Design review of a minibinder against a putative Ham1-like protein from Piroplasmida

Target sequence: MTKKEVLFCTSNEEKLRDLRYILGDEFDLKSDPVELTEIQGNPDEITLAKTKEAYKLLKRPLITEDTCLCFNAFKGLPGPYIKHFLLNIGPMGVYNLLSQFEDKSGYSLCTFGYVDENGVKLFEGRTDGTIVSPRGHVDISWNCIFEPEGYDKTFAELTFEEKNRVSHRYKAGIKLKVSVI

Starting binder sequence: GLRLQIYKIKNFIIYFIYDPDDDDPDSAFLILVPTSSDADDDDDEAALAEFLRRRAGEYAARGLRPRIVRVPV

Backbone model:
Amino acid sequence: MTKKEVLFCTSNEEKLRDLRYILGDEFDLKSDPVELTEIQGNPDEITLAKTKEAYKLLKRPLITEDTCLCFNAFKGLPGPYIKHFLLNIGPMGVYNLLSQFEDKSGYSLCTFGYVDENGVKLFEGRTDGTIVSPRGHVDISWNCIFEPEGYDKTFAELTFEEKNRVSHRYKAGIKLKVSVI
Amino acid sequence: GLRLQIYKIKNFIIYFIYDPDDDDPDSAFLILVPTSSDADDDDDEAALAEFLRRRAGEYAARGLRPRIVRVPV
Repeated sequence: MTKKEVLFCTSNEEKLRDLRYILGDEFDLKSDPVELTEIQGNPDEITLAKTKEAYKLLKRPLITEDTCLCFNAFKGLPGPYIKHFLLNIGPMGVYNLLSQFEDKSGYSLCTFGYVDENGVKLFEGRTDGTIVSPRGHVDISWNCIFEPEGYDKTFAELTFEEKNRVSHRYKAGIKLKVSVI
Repeated sequence: GLRLQIYKIKNFIIYFIYDPDDDDPDSAFLILVPTSSDADDDDDEAALAEFLRRRAGEYAARGLRPRIVRVPV
């Protein structure tokens, strides 16, 4: 069986660990922390631009990823800008954005860009859930404030295996895996 | 899609977020987030009022009526 060699253009160790697990032995996934431009726009626009830039730089089959946390009360905000909020106000601060709203529902969204000599393909995965006060390990991510639908635990309280059966990244990753094998 | 502008004044970060493709004037947000436990004094209120006053013409010219979301201290 010939493994498909592909670069994952990320410096985020959680994303890398997750995607290796999701893709499995069919892929030889290597990381490349190349710096890429973060434009503003819809998740598809952002991921497409980032993927094209990476291909111009590296000229090899590769994957990029953009992650959104979206609140329904905020019409999808913070959306693609979630990292800016986390860096400035932390996960408790992000939770508190909803303090004036009854609707605590939201969703996580993963967009993968895959590119090779045949062009770019995008793959999206979405997990609906509820934004809650932080539970589980608190770090610079939003895992501790996101409770996926069907669970009474946050992403931070789920085990690695549990999260990687229900997450936005899992759902997007399975689509990518099926399409490029 | 959604666009983000960030302003820092006194003891607040202000996030202005809007979608240029959405023609709903109520689709924009101004999110006021305190950066200190001492936020919300009279000087902070004056700075926030001045910030909003200076930008009111811009928002009106763009057909926007941003919803103001104030995060508690």

The site was a largely nonpolar surface formed by target F74, L77, Y81, F85, I89, L97 and F101, bordered by polar residues such as Q40, K75, H84 and N88. The binder covered it with four strands and their adjoining loops. Binder L2 and L4 lay against target Y81, binder Y15 and I17 against target F85, and binder F29, I31 and V69 against target F74. All structures and binding outcomes described here were computed, and none was measured. Each variant was compared with the parent sequence, meaning the best design up to that point. Changes always refer to binder residues.

The first variant, D22N, replaced a loop aspartate that had no steady contact with the target. With this change, the binder was predicted to bind about equally well, and the parent sequence stayed. The asparagine made no lasting contact either, so the charge at this position probably mattered little.

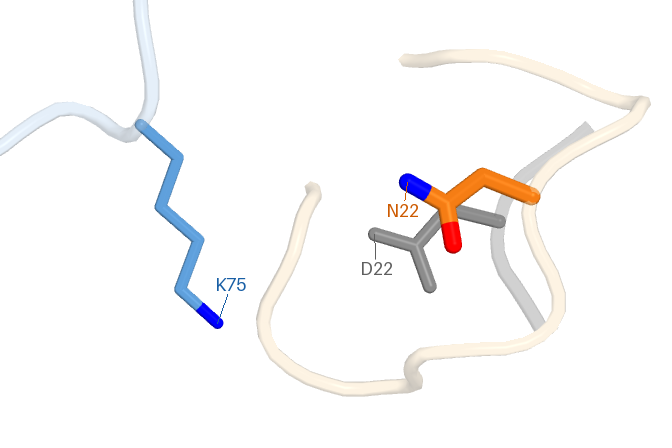
D22N is shown with target K75, with the old side chain in gray, the new one in orange and the target in blue. Here and below, any dashes link polar atoms that lie close in one sampled model; the discussion ignores those that don't recur across predictions.

Y15I changed a tyrosine on the second strand that rested against target F85. The modelled complex was less stable, and the change was dropped. Isoleucine still reached F85 and binder I31 gained a contact with target L97, but binder L4 lost target H84. A short, branched side chain probably could not cover this part of the surface as a broad ring did.

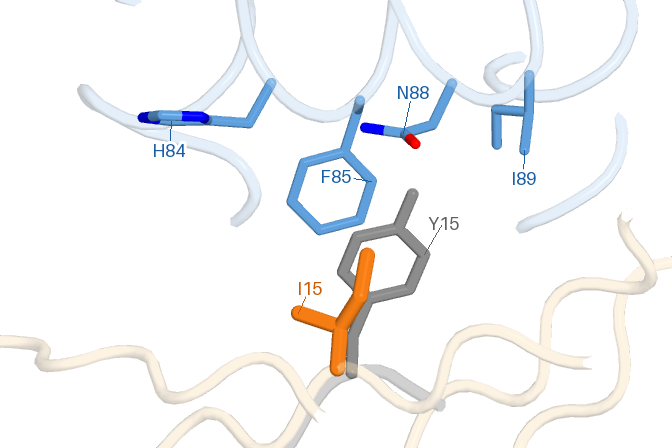
Y15I is shown with target H84, F85, N88 and I89.

A46R/V71P combined a change in the first helix, at an alanine with no steady target contact, with one at a loop valine lying against target N96 and L97. The predicted result was essentially no change in binding, and neither was kept. The arginine found no partner, while proline preserved both of the valine's contacts, perhaps because it is similarly compact and nonpolar. A hydrogen bond also appeared between binder Y15 and target N88.

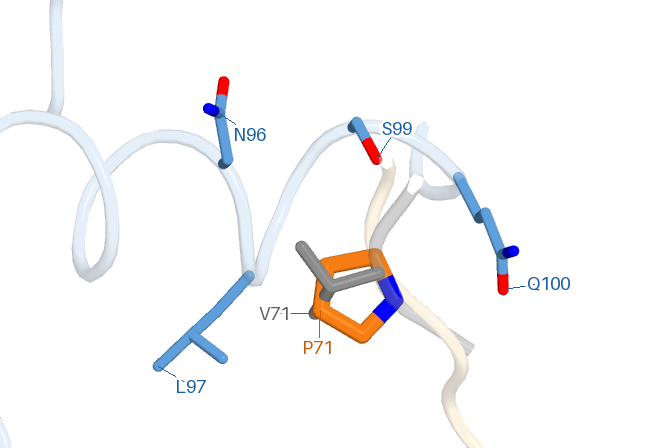
V71P is shown with target N96, L97, S99 and Q100.

L4N/I31T put polar side chains on two strands. Binder L4 had touched target Y81 and H84 and made a backbone hydrogen bond to Q40, while binder I31 had touched target F74. The predicted affinity trailed far behind that of the parent sequence, and the pair was discarded. The binder could no longer be placed on the target with confidence. Burying polar groups against aromatic rings was a likely cost, although the two changes could not be separated.

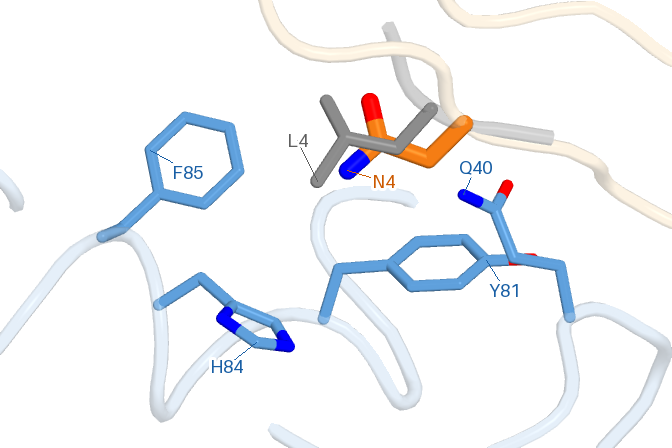
L4N is shown with target Q40, Y81, H84 and F85.

Y15R/V71I replaced the tyrosine on target F85 and the valine beside target N96 and L97. This variant was expected to leave the binder far less able to bind, and it was not retained. No reliable bound arrangement emerged. A charged arginine beside F85 seemed the likelier cause, since the change at position 71 was conservative, but neither was tested alone.

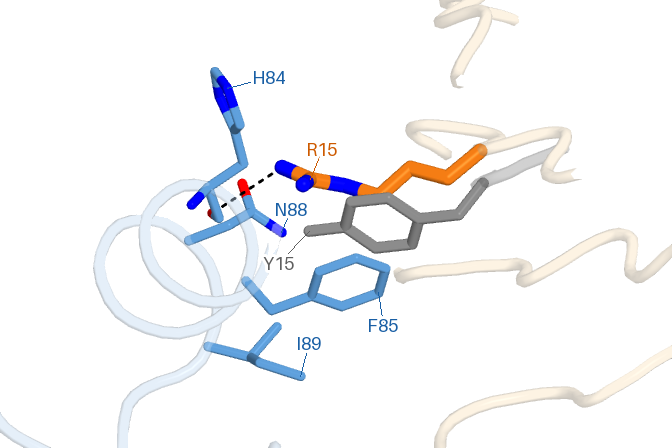
Y15R is shown with target H84, F85, N88 and I89.

F29I exchanged a third-strand phenylalanine that leaned on target F74. Predicted binding showed a gain, and this variant became the parent sequence. The isoleucine touched both F74 and L77. Binder I17 also reached target Y81 and binder Y15 formed a hydrogen bond with target N88, while the backbone hydrogen bond between binder R70 and target Q100 disappeared. The smaller side chain may have fitted better between F74 and L77, letting the neighboring strand settle against the target.

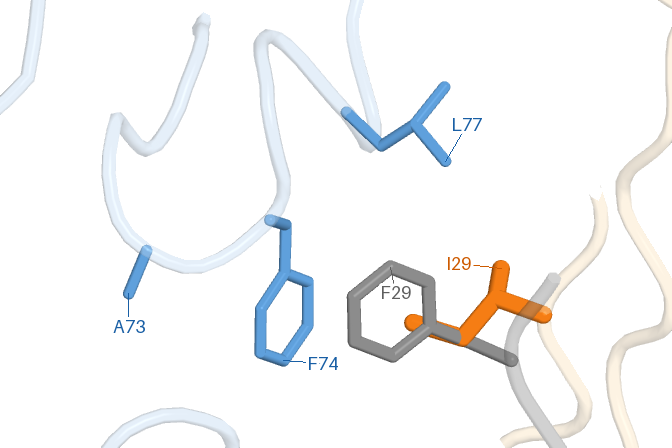
F29I is shown with target A73, F74 and L77.

L2K/V71A altered loop residues near both ends of the binder. In the new parent sequence, L2 nestled against target L77, P80 and Y81 and made backbone hydrogen bonds with G41, N42 and Y81, while V71 touched target N96 and L97. With both changes, the binder was predicted to bind worse, so neither went forward. Lysine lost the P80 and Y81 packing and the N42 bond, and alanine kept only L97. Binder R3 gained packing against target Q40, but binder I17 lost target Y81 and binder P72 lost target Q100. Thinner packing at either end could have explained the decline.

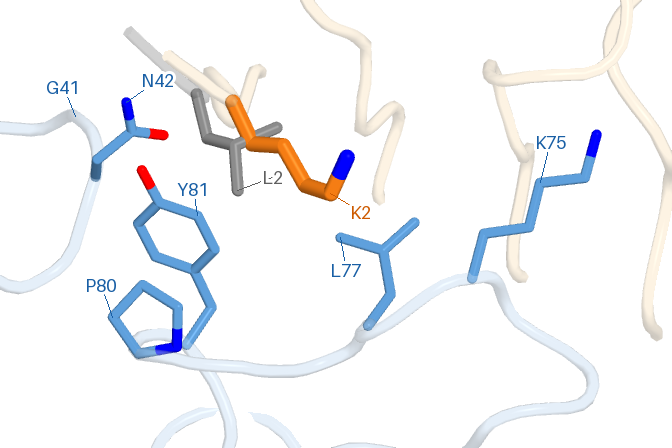
L2K is shown with target G41, N42, K75, L77, P80 and Y81.

L2V/I29Q shortened the same leucine and placed an amide where isoleucine had touched target F74 and L77. The computed complex was much less stable, and the parent sequence was unchanged. Valine held on to L77 and Y81 but lost P80 and the N42 bond, and glutamine touched only F74. The contacts of binder I17 with target Y81 and binder P72 with target Q100 were again missing. A polar group on this greasy patch probably compounded the shorter reach at position 2, though their shares were unknown.

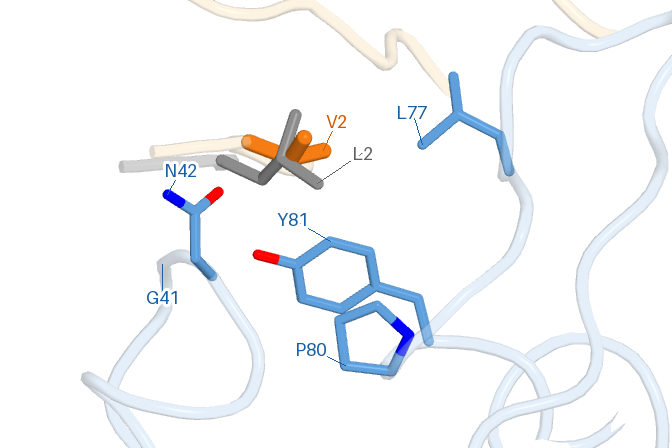
L2V is shown with target G41, N42, L77, P80 and Y81.

L2I/R67N swapped the leucine on target L77, P80 and Y81 for its isomer and replaced a fourth-strand arginine that only grazed target A73. The predicted result was a loss of binding, and both changes were set aside. Isoleucine preserved all the backbone hydrogen bonds but missed P80. Asparagine made no steady contact, and binder P72 lost target Q100. Leucine's shape may have mattered as well as its nonpolar character, but the change at position 67 could also have been responsible.

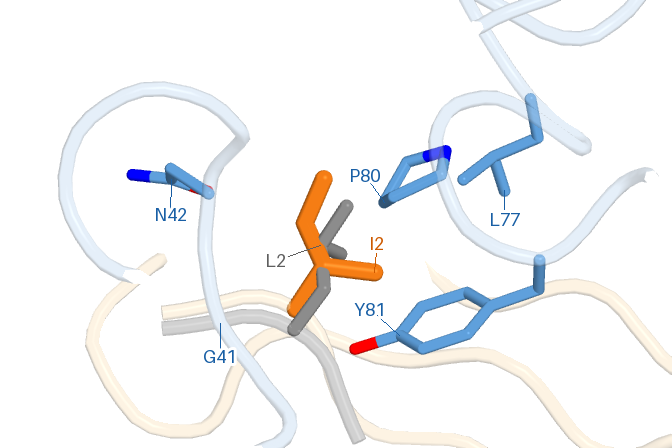
L2I is shown with target G41, N42, L77, P80 and Y81.

L2K was then tried alone at the leucine that contacted target L77, P80 and Y81. Its predicted affinity fell short of that of the parent sequence, which was retained. Lysine again gave up the P80 and Y81 packing and the N42 bond. Binder R3 picked up target Q40, but binder I17 lost target Y81 and binder I29 lost both F74 and L77. The lysine alone was therefore enough to do harm, probably because a flexible, charged side chain filled this nonpolar recess poorly.

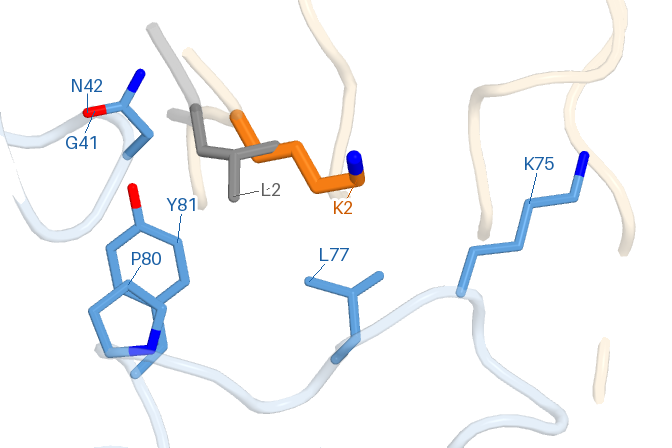
L2K is shown with target G41, N42, K75, L77, P80 and Y81.

D19G/D26E changed two loop aspartates, the first just brushing target N42 and the second target K75. This variant was predicted to be about as able to bind as the parent sequence, and it was not adopted. Glycine made no steady contact, and glutamate remained at the fringe of K75. Binder L2 gained packing with target N42, binder I17 reached target P78, and binder D24 regained a salt bridge to K75 seen in the starting design. These additions brought no clear benefit, suggesting that this edge contributed little.

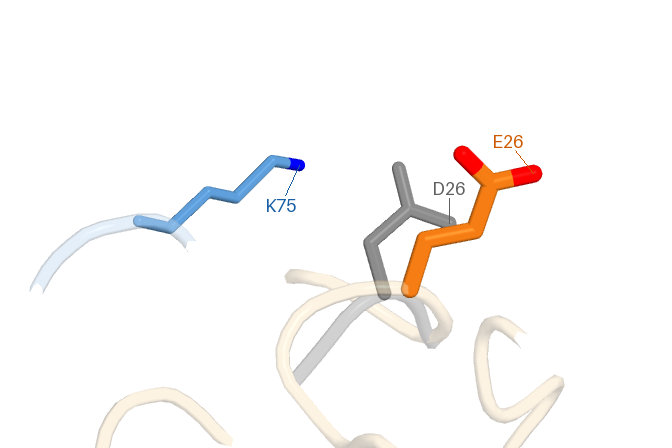
D26E is shown with target K75.

Y15H replaced the tyrosine that now both touched target F85 and formed a hydrogen bond with N88. Modelled binding showed a loss, and tyrosine was kept. Histidine touched H84 and F85 and made a hydrogen bond to H84. The D24 salt bridge appeared and binder V69 reached target L97, but binder I13, I31 and V71 lost target N88, F74 and L97, respectively. The smaller, more polar ring seemed to shift the interface at a cost that its new bond did not repay.

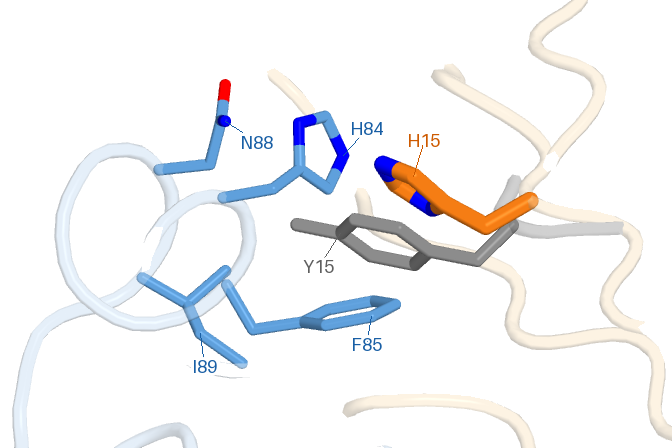
Y15H is shown with target H84, F85, N88 and I89.

Y15E put an acidic side chain in place of that same tyrosine next to target F85 and N88. The binder was predicted to bind far worse, and the change was rejected. The modelling gave no trustworthy placement on the target. Stripping water from a carboxylate to bury it beside a phenylalanine is costly, and together with the arginine variant this suggested that position 15 tolerated neither charge.

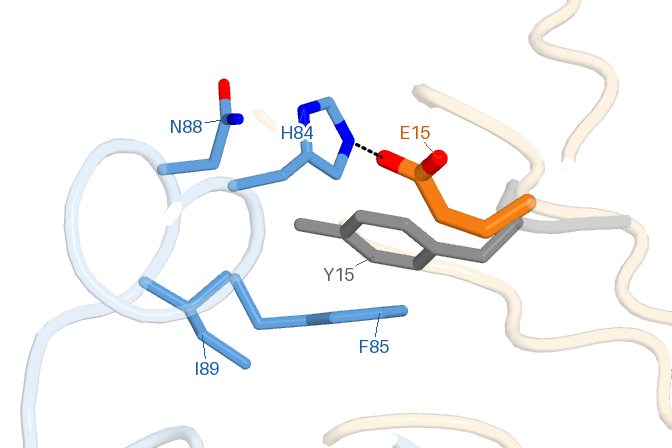
Y15E is shown with target H84, F85, N88 and I89.

R67V replaced the arginine that made only glancing contact with target A73. Following this change, the predicted complex was less stable, so arginine stayed. Valine had no steady contact, and binder P72 lost target Q100, although the D24 salt bridge formed. The contacts did not fully explain the loss. Both variants that shortened position 67 fared worse, hinting that its length was useful.

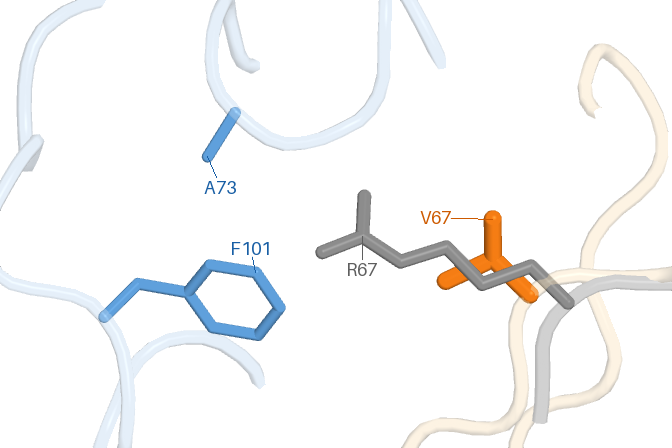
R67V is shown with target A73 and F101.

R3N/I6N changed two first-strand residues, an arginine that donated a hydrogen bond to the backbone of target Q40 and an isoleucine that touched target H84. A large loss of binding was predicted, and the pair was abandoned. N3 still formed a hydrogen bond with Q40, but N6 had no steady contact. Binder I17 lost target Y81 and binder P72 lost target Q100, while the D24 salt bridge and the R70 backbone bond returned. Asparagine is poorly suited to strands, so the pair may have loosened this one, though neither change could be singled out.

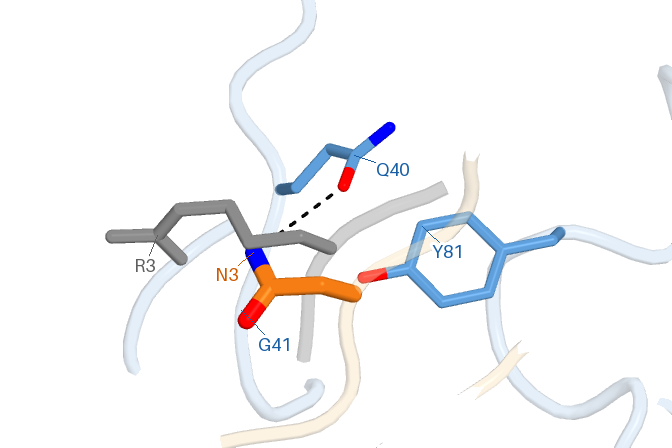
R3N is shown with target Q40, G41 and Y81.

I6L/Y15F replaced the isoleucine against target H84 and removed the hydroxyl from the tyrosine that contacted target F85 and N88. The predicted affinity exceeded that of the parent sequence, and both changes were carried forward. Leucine only skimmed N88. Phenylalanine gave up the hydrogen bond but touched both F85 and I89. A full-sized nonpolar ring plausibly suited this spot best, which fitted the earlier results at position 15, but the leucine's contribution was not isolated.

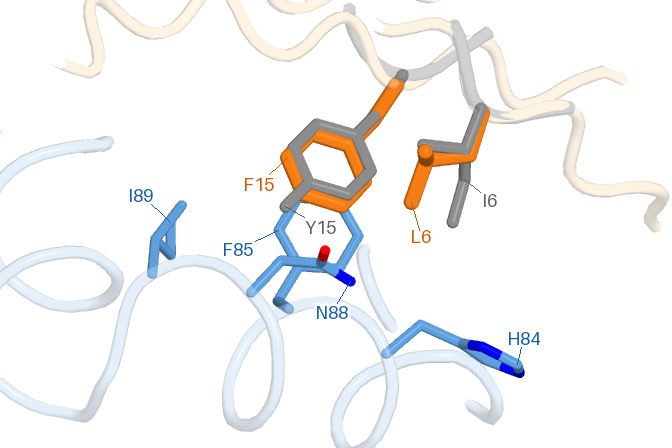
I6L/Y15F is shown with target H84, F85, N88 and I89.

I17Q changed a second-strand isoleucine that lay among target L77, Y81 and F85. It was expected to leave the binder less able to bind, and isoleucine was retained. Glutamine kept L77 and F85, touched P78 and formed a hydrogen bond to its backbone, but lost Y81. As with histidine at position 15, a new polar bond apparently failed to compensate for poorer nonpolar packing.

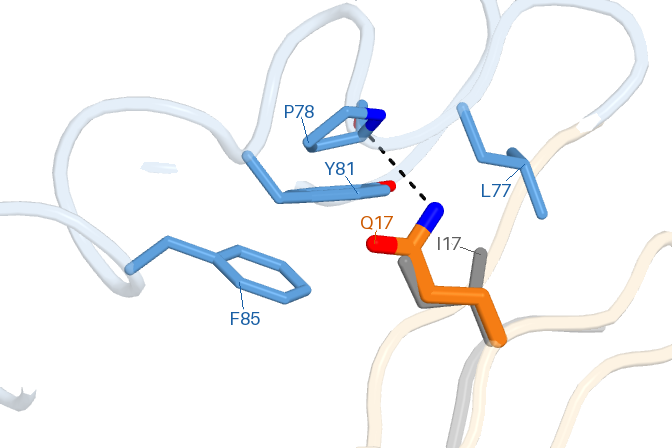
I17Q is shown with target L77, P78, Y81 and F85.

The best design overall carried I6L/Y15F/F29I. It was predicted to bind far better than the starting design, and its interface was modelled with confidence.

Final binder sequence: GLRLQLYKIKNFIIFFIYDPDDDDPDSAILILVPTSSDADDDDDEAALAEFLRRRAGEYAARGLRPRIVRVPV

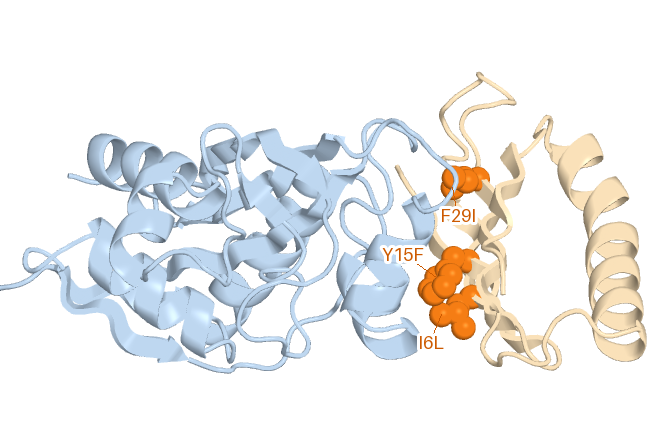
The whole final complex is shown with the target in pale blue, the binder in pale orange and the side chains that differ from the start as orange spheres.

The predictions favored a continuous nonpolar face on the binder. Its center was phenylalanine at position 15 against target F85 and I89, isoleucine at 17 against L77, Y81 and F85, and isoleucine at 29 against F74 and L77. Leucine was preferred at position 2, where it touched target L77, P80 and Y81 and made backbone hydrogen bonds with G41, N42 and Y81. Binder L4 and I31 extended the face, and R3 and L6 were retained, though these four were changed only in pairs. Arginine was favored at 67, where it finally contacted target F101 and the backbone of A73, and position 71 appeared to accept valine or proline.

The predictions argued against charge at positions 2 and 15, a smaller side chain at 15 or 67, and polar replacements within the nonpolar face, even those that added a hydrogen bond. The changes tried at binder positions 19, 22, 26 and 46 offered no clear predicted benefit, and the salt bridge to target K75 did not track with improvement. Close nonpolar fit around target F74, L77, Y81 and F85 was what the predictions most consistently favored.